Fitting a nanobody to a Thalassotalea cell division inhibitor

A tryptophan, with its broad aromatic ring, sits on a strand of our target, a cell division inhibitor from Thalassotalea. The site around it mixes leucines and valines with lysines and polar residues. The binder is a nanobody of 116 residues.

Target: MNNLTTVSTTAKRPIHWLNVKSIQEVSQASLQYVDICKRHALDKKWVLLVNPEGEAIAALNDLPHLDKSKILKVNTTKTPVSFDNIKSALCKGNCSAVVLCNPCLKQQEIAELQKYARLGKTECVVLTNNKTIH

Starting binder: QVQLQESGGGLVQAGGSLRLSCVASGRISSENVMVWFRQAPGKERKFVAAIQGGNTMYAESVKGRFTISRDNAKNTVHLQMNSLKPEDTAVYYCHSYSLLGPDDYWGKGTQVTVSS

Co-folded model of the target and the binder:
């Protein structure tokens, strides 16, 4: 039984707007990217990866059936991505999904992302290497 | 405050080509998405093409005929429009936005008219 109760909706289109996943290896991250892109394959919107690990992105190049043209990457080398910037990315409507790789956010901030993801109809996925998030 | 200015519109016969340019008055981050929209009279503004980095996205109605490109050194984005059809007639707008920031700039548009 999964005790993760971050998203459970009985509304007419129950969608998990916030998905938090624990990943330990590059292959797990690459599989998440593939899964996310397939979920959003019919949307004419970007899939945004924030601070993805280079090895996980390189592994996507070995998948010729995946449409990588809608996958955008942003790496922030000077300052961590702020909660306000993430909220803006979720609310603008330009992305169908925003994937946060090991974000430097407080747990309360992560939990609040569901509201903004729902408002912008933009799936938010948090990939973390913290085992206690399962 | 960045200003966007489109150019290169005009009247062209069906089957012809045009090259639109969009020049920014100030520096735009190379990570911003640059977008072309178009709006026919009495219709909603519609997505045409977008570019960010080496990634491009096109509306289905223009795939294979239009090509978006960007010259960061000249602060310019282009739309090469080939095999033009009367339904491509519209005002074409340039738009720039940041994925993780506040940038949201629009041009004033350039008219493209394709005669049959």
């Amino acid at each position: 039984m999964n005790n993760l109760t971050t998203v459970s909706t009985t509304a007419k289109r129950p969608i998990h707007w916030l998905n938090v996943k624990s990943i330990q290896e590059v292959s797990q991250a690459s599989l998440q990217y593939v899964d996310i892109c397939k979920r959003h394959a019919l949307d004419k919107k970007w899939v945004l990866l924030v601070n993805p690990e280079g090895e996980a992105i390189a592994a996507l190049n070995d998948l010729p059936h995946l449409d990588k043209s809608k996958i955008l990457k942003v790496n922030t080398t000077k300052t961590p991505v702020s909660f306000d910037n993430i909220k803006s990315a979720l609310c603008k409507g330009n992305c169908s999904a925003v994937v946060l790789c090991n974000p430097c956010l407080k747990q309360q901030e992560i939990a609040e992302l569901q509201k903004y993801a729902r408002l912008g109809k933009t799936e938010c996925v948090v990939l973390t290497n913290n085992k206690t998030i399962h | 405050q960045v200003q966007l200015q489109e150019s290169g519109g005009g009247l062209v016969q069906a089957g012809g080509s045009l090259r639109l340019s969009c020049v920014a008055s100030g520096r735009i981050s190379s990570e911003n998405v640059m977008v072309w929209f178009r709006q026919a009279p009495g219709k909603e503004r519609k997505f045409v093409a977008a570019i960010q980095g080496g990634n491009t996205m096109y509306a289905e109605s223009v795939k294979g005929r239009f090509t978006i490109s960007r010259d960061n050194a000249k602060n310019t984005v282009h739309l090469q429009m080939n095999s033009l059809k009367p339904e491509d007639t519209a005002v074409y707008y340039c738009h720039s936005y940041s994925l993780l920031g506040p940038d949201d700039y629009w041009g004033k548009g350039t008219q493209v008219t394709v005669s049959s």

All structures and binding outcomes here are computed, not measured. Residues are numbered sequentially along each chain, not by an antibody scheme. Each design changes the best binder so far, the incumbent, and is compared with it.

Problem. Binder N55, in CDR2, touches target S69 and L72 and hydrogen-bonds to the I71 backbone. In CDR3, L100 rests on target L48, V50 and V74, and the backbones of binder L100 and G101 bond to target N85 and K92 respectively. What would you expect from N55D/L100A/G101V?

Solution. Expect much weaker binding, probably, so the incumbent stays. No reliable pose emerges. Alanine may leave the hydrophobic patch uncovered and valine may strain the loop, but the changes cannot be separated.

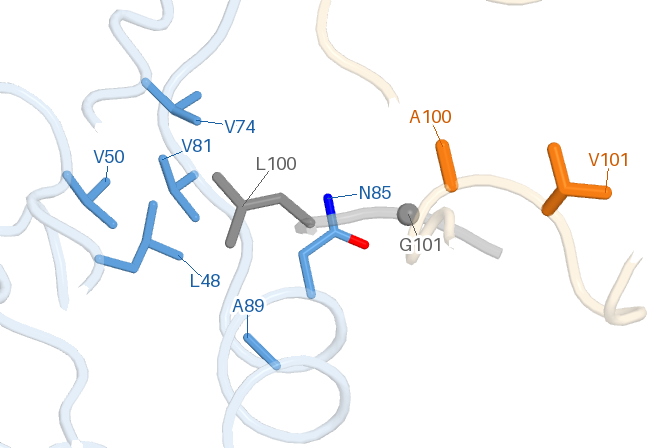
L100A and G101V laid onto the incumbent's pose, with old side chains gray, new ones orange, and target residues including L48, V50 and V74 blue. Dashes in these pictures mark polar contacts in a single prediction; the text goes by what most predictions agree on, which may be fewer bonds.

Problem. Binder Y97, in CDR3, hydrogen-bonds to target W46 and touches N94, while binder N55 bonds to the target's I71 backbone. Does N55L/Y97R hold the target more tightly?

Solution. Seemingly not; its predicted grip loosens greatly, and its placement is uncertain. Leucine cannot make asparagine's side-chain bond, and arginine brings positive charge toward a lysine-rich site. Either could be responsible.

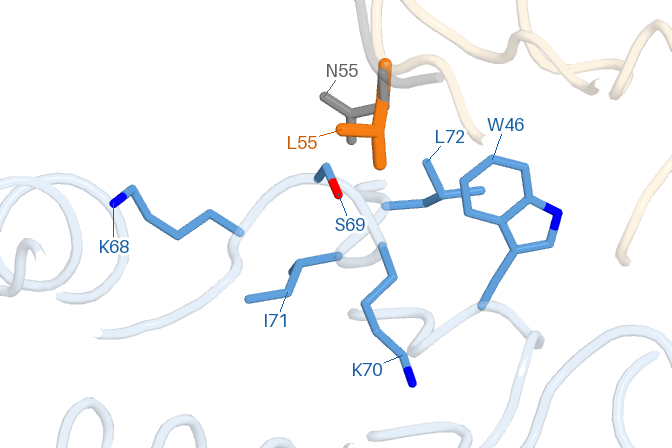
N55L laid onto the incumbent's pose, beside target S69, I71 and L72.

Problem. In CDR3, binder S98 bonds through its backbone to target K92, and binder L100 covers target L48, V50 and V74. Statement: S98G/L100I would impair recognition. True?

Solution. True, predicted recognition is badly impaired. With no dependable pose, we can only guess that glycine slackens the loop or that isoleucine, branching nearer the backbone, fits poorly.

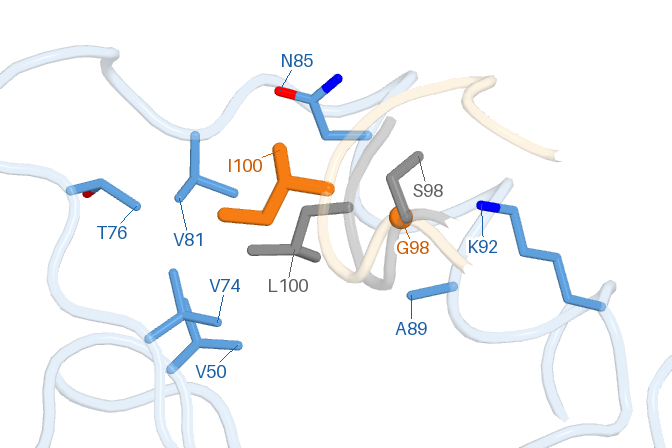
S98G/L100I with target V50, V74, N85 and K92.

Problem. Binder E31, in CDR1, grazes target V74 and N75, while binder N55 meets target S69, I71 and L72. Is E31V/N55M a help, a hindrance, or neither?

Solution. A large hindrance to predicted binding, leaving no trustworthy pose. Both changes replace polar groups with nonpolar ones, and losing asparagine's hydrogen bond is one possible cost.

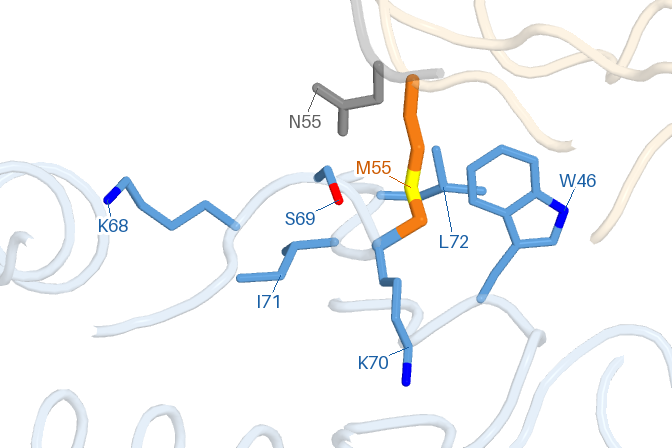
N55M with target S69, I71 and L72.

Problem. Binder S98 meets target K92 through a backbone hydrogen bond. What does S98G alone do to the strength of the complex?

Solution. It weakens the modelled complex. The bond survives and binder L100 gains packing on target N85, but binder V33 and M57 lose target W46 and K44 respectively. Glycine's flexibility may unsettle the fit. The loss is smaller than with S98G/L100I, suggesting that L100I adds harm of its own.

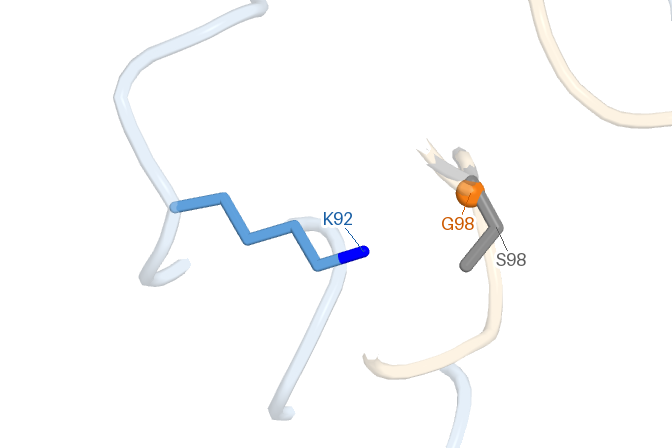
S98G with target K92.

Problem. In CDR3, binder L99 lies against target L48 and L72, and binder L100 against target L48, V50 and V74. What would you expect from L99I/L100Y?

Solution. Expect far weaker binding. Binder I99 keeps both partners. Y100 touches target V74 and N85 but loses L48, V50 and the backbone bond to N85. Tyrosine may be too bulky here, though neither change is isolated.

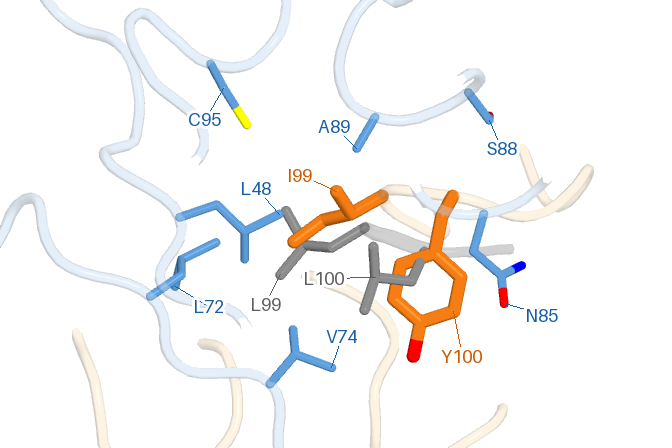
L99I/L100Y with target L48, L72, V74 and N85.

Problem. Binder E31 only brushes target V74 and N75, whereas binder L99 nestles against target L48 and L72. Does E31D/L99Y hold on more tightly?

Solution. Seemingly not; its computed grip is much looser, with no clear pose. Tyrosine might crowd the target's leucines, but the shorter acid could also contribute.

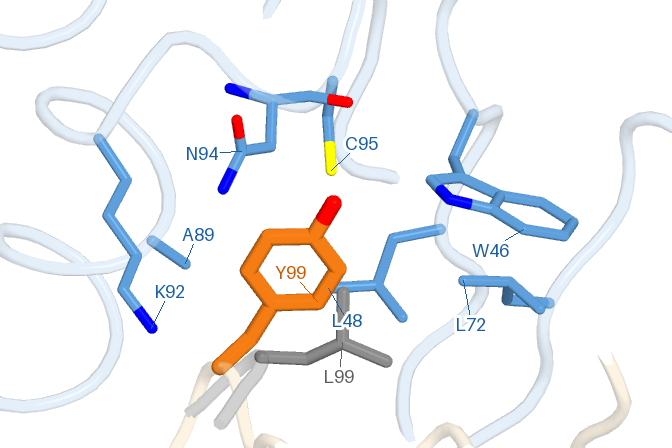
L99Y with target W46, L48 and L72.

Problem. Binder Q52, in CDR2, touches target L72. Binder N55 and Y97 hydrogen-bond to target I71 and W46 respectively. Statement: Q52I/N55S/Y97I would impair recognition. True?

Solution. True, modelled recognition suffers severely. No convincing pose is available to explain it, although removing the aromatic ring beside target W46 is a plausible contributor.

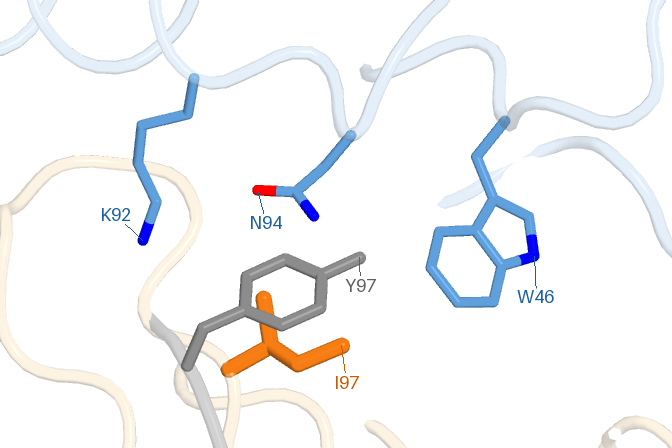
Y97I with target W46, K92 and N94.

Problem. Binder M57, in CDR2, lies across target K44, K45, W46 and K70. Binder D104, in CDR3, has no steady partner. What is your verdict on M57R/D104E: help, hindrance, or neither?

Solution. A predicted help, and this design becomes the incumbent. R57 touches target W46, S69 and K70, hydrogen-bonds to the K44 backbone and forms a salt bridge with D67. Arginine seems to suit this spot by combining a long stem for packing with a polar tip. Binder E104 still lacks a steady partner, but its contribution cannot be excluded.

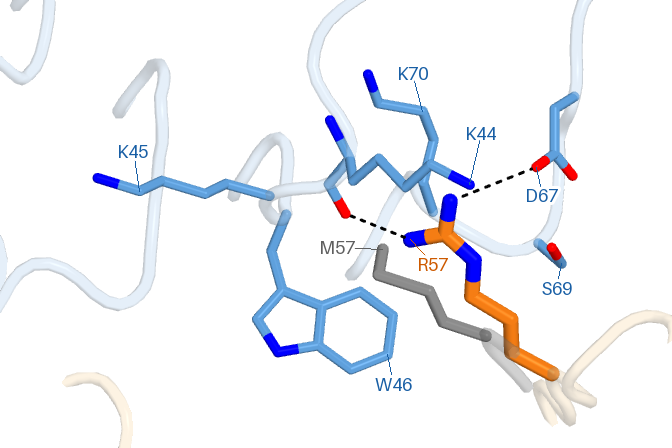
M57R with target K44, W46, D67 and K70.

Problem. Binder T56, in CDR2, skims target S69. Binder L100 now covers target V50, V74 and V81 and keeps its backbone bond to N85. What does T56L/L100K do to the complex?

Solution. It is predicted to weaken it greatly, and the pose becomes uncertain. Burying lysine's charge among valines would be costly, though T56L may share the blame.

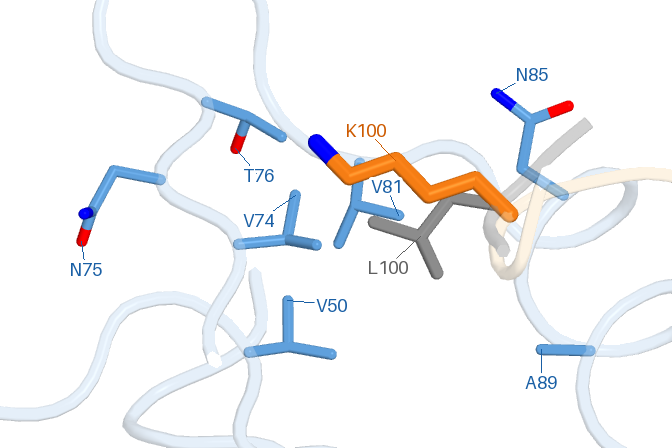
L100K laid onto the incumbent's pose, near target V50, V74 and V81.

Problem. Binder L99 now touches target L48, L72 and V74. What would you expect from L99S?

Solution. Much weaker binding is expected. Serine retains target L48 and V74 but loses L72, and binder R57 loses its salt bridge to target D67. A small polar group probably suits this oily surface poorly.

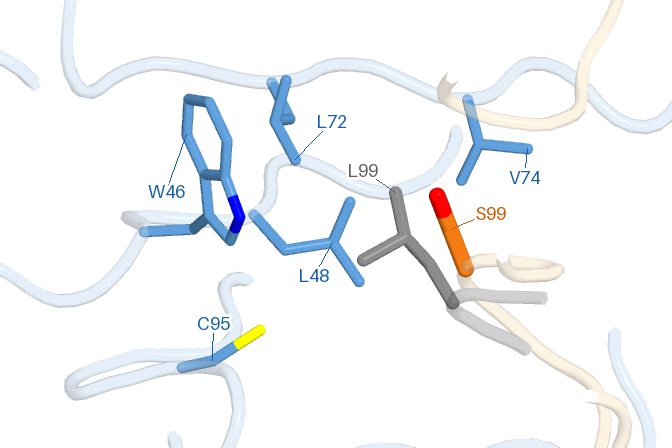
L99S with target L48, L72 and V74.

Problem. Take the same binder leucine, against target L48, L72 and V74. Does L99P hold the target more tightly?

Solution. Seemingly yes; predicted binding improves, and L99P joins the incumbent. Proline keeps all those partners. Binder E31 gains a bond to the target's N75 backbone, and binder V33 reaches target L72, although the salt bridge to target D67 disappears. Proline is nonpolar and rigid, so it may hold the loop in a useful shape.

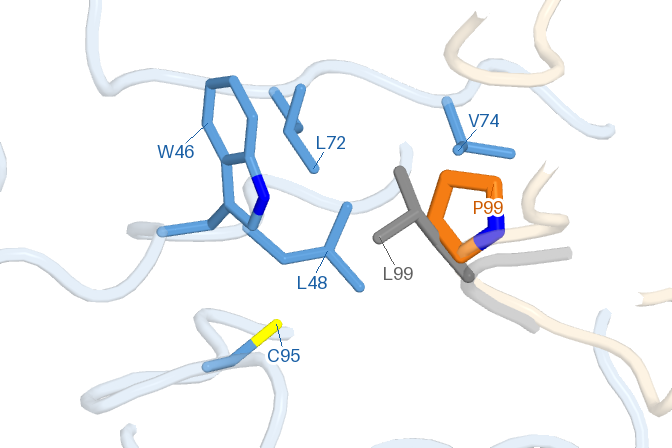
L99P with target L48, L72 and V74.

Problem. Binder Q52 now touches target L72 and bonds to the K73 backbone. Binder Y97 rests on target K92 and N94, and the binder's S98 backbone bonds to that lysine. Statement: Q52Y/Y97F/S98A would impair recognition. True?

Solution. Not true; predicted recognition improves, and all three changes enter the incumbent. Y52 and F97 both press on target W46 and L72. Y52 also bonds to the target's S69 backbone, F97 keeps target N94, and A98 keeps the bond to target K92. Binder E104 now touches target K92 and bonds to N94, while binder E31 loses target V74 and N75, and binder N55 its bond to target I71. Aromatic packing plausibly outweighs these losses, but no single change can take the credit.

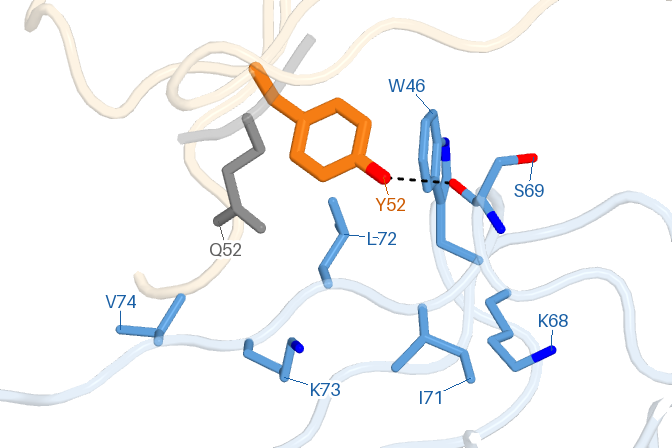
Q52Y with target W46, S69 and L72.

Problem. Binder A50, in CDR2, sits against target W46. Is A50K a help, a hindrance, or neither?

Solution. A hindrance to predicted binding, so the incumbent stays. Lysine touches target W46 and L72 and bonds to the S69 and I71 backbones. Binder V35 and F47 also reach the tryptophan, and binder E44 pairs with target K44. However, binder V33 and Y52 lose the tryptophan, and Y52 loses its bond to target S69. The long side chain apparently displaces better contacts than it creates.

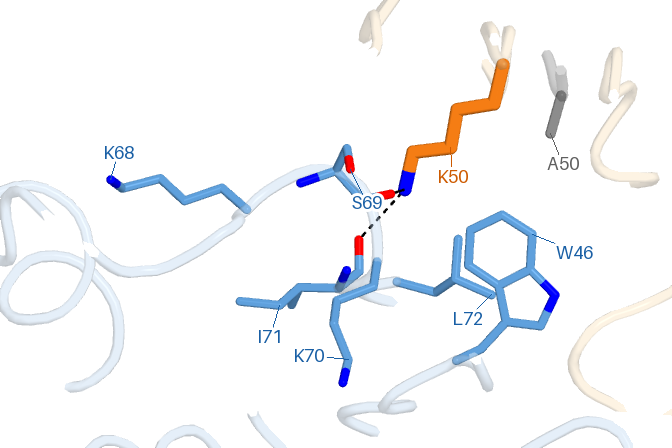
A50K with target W46, S69, I71 and L72.

Problem. Binder V33, in CDR1, touches target W46 and L72. In CDR3, P99 now rests on target V74, and the binder's D103 backbone bonds to target K92. What does V33T/P99A/D103A do to the strength of the complex?

Solution. It sharply weakens the modelled complex. T33 loses target L72, A99 shifts to target L48, and A103 scarcely reaches target K92. Binder Y52 also loses its bond to target S69, and binder E104 its packing on target K92. Added polarity at 33 and a looser CDR3 may both matter.

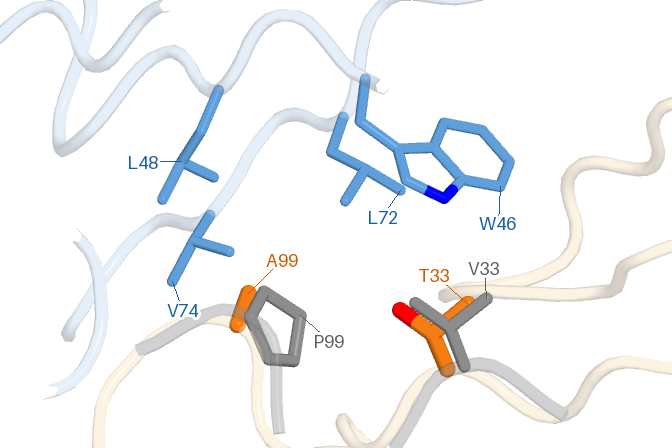
V33T and P99A with target W46, L48, L72 and V74.

The best design overall carries Q52Y/M57R/Y97F/S98A/P99 in place of L99/D104E, and is predicted to bind far better than the start, with a confidently modelled interface.

Final binder: QVQLQESGGGLVQAGGSLRLSCVASGRISSENVMVWFRQAPGKERKFVAAIYGGNTRYAESVKGRFTISRDNAKNTVHLQMNSLKPEDTAVYYCHSFAPLGPDEYWGKGTQVTVSS

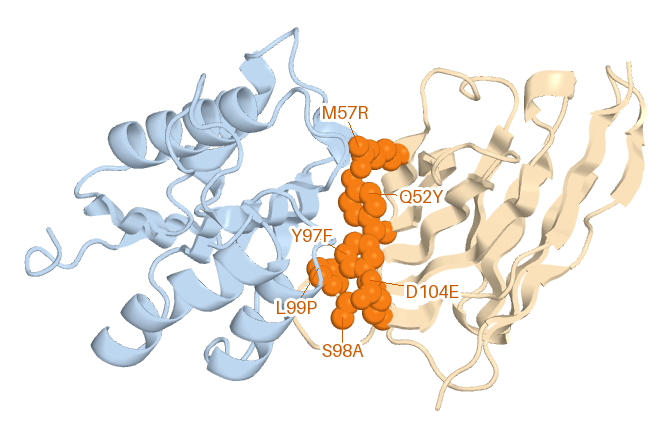
The final complex, with the target pale blue, the binder pale orange and side chains that differ from the start as orange spheres.

The predictions favor a binder that surrounds target W46 and L72, using valine at 33, a small alanine at 50 and aromatic rings at 52 and 97. Arginine at binder position 57 adds packing and a bond to the target's K44 backbone. In CDR3 they favor proline at 99 against target V74, and leucine at 100 against target V50, V81, N85 and I86. The backbones of binder A98, G101 and D103 hold target K92, while binder E104 reaches target K92 and N94. The preferences at binder positions 52, 57, 97 and 104, and for alanine at 98, rest on combined changes.

The predictions disfavor lysine at binder position 50, glycine at 98 and serine at 99. Every design replacing binder N55 or L100 also fares much worse, always alongside other changes, so keeping both is the cautious choice.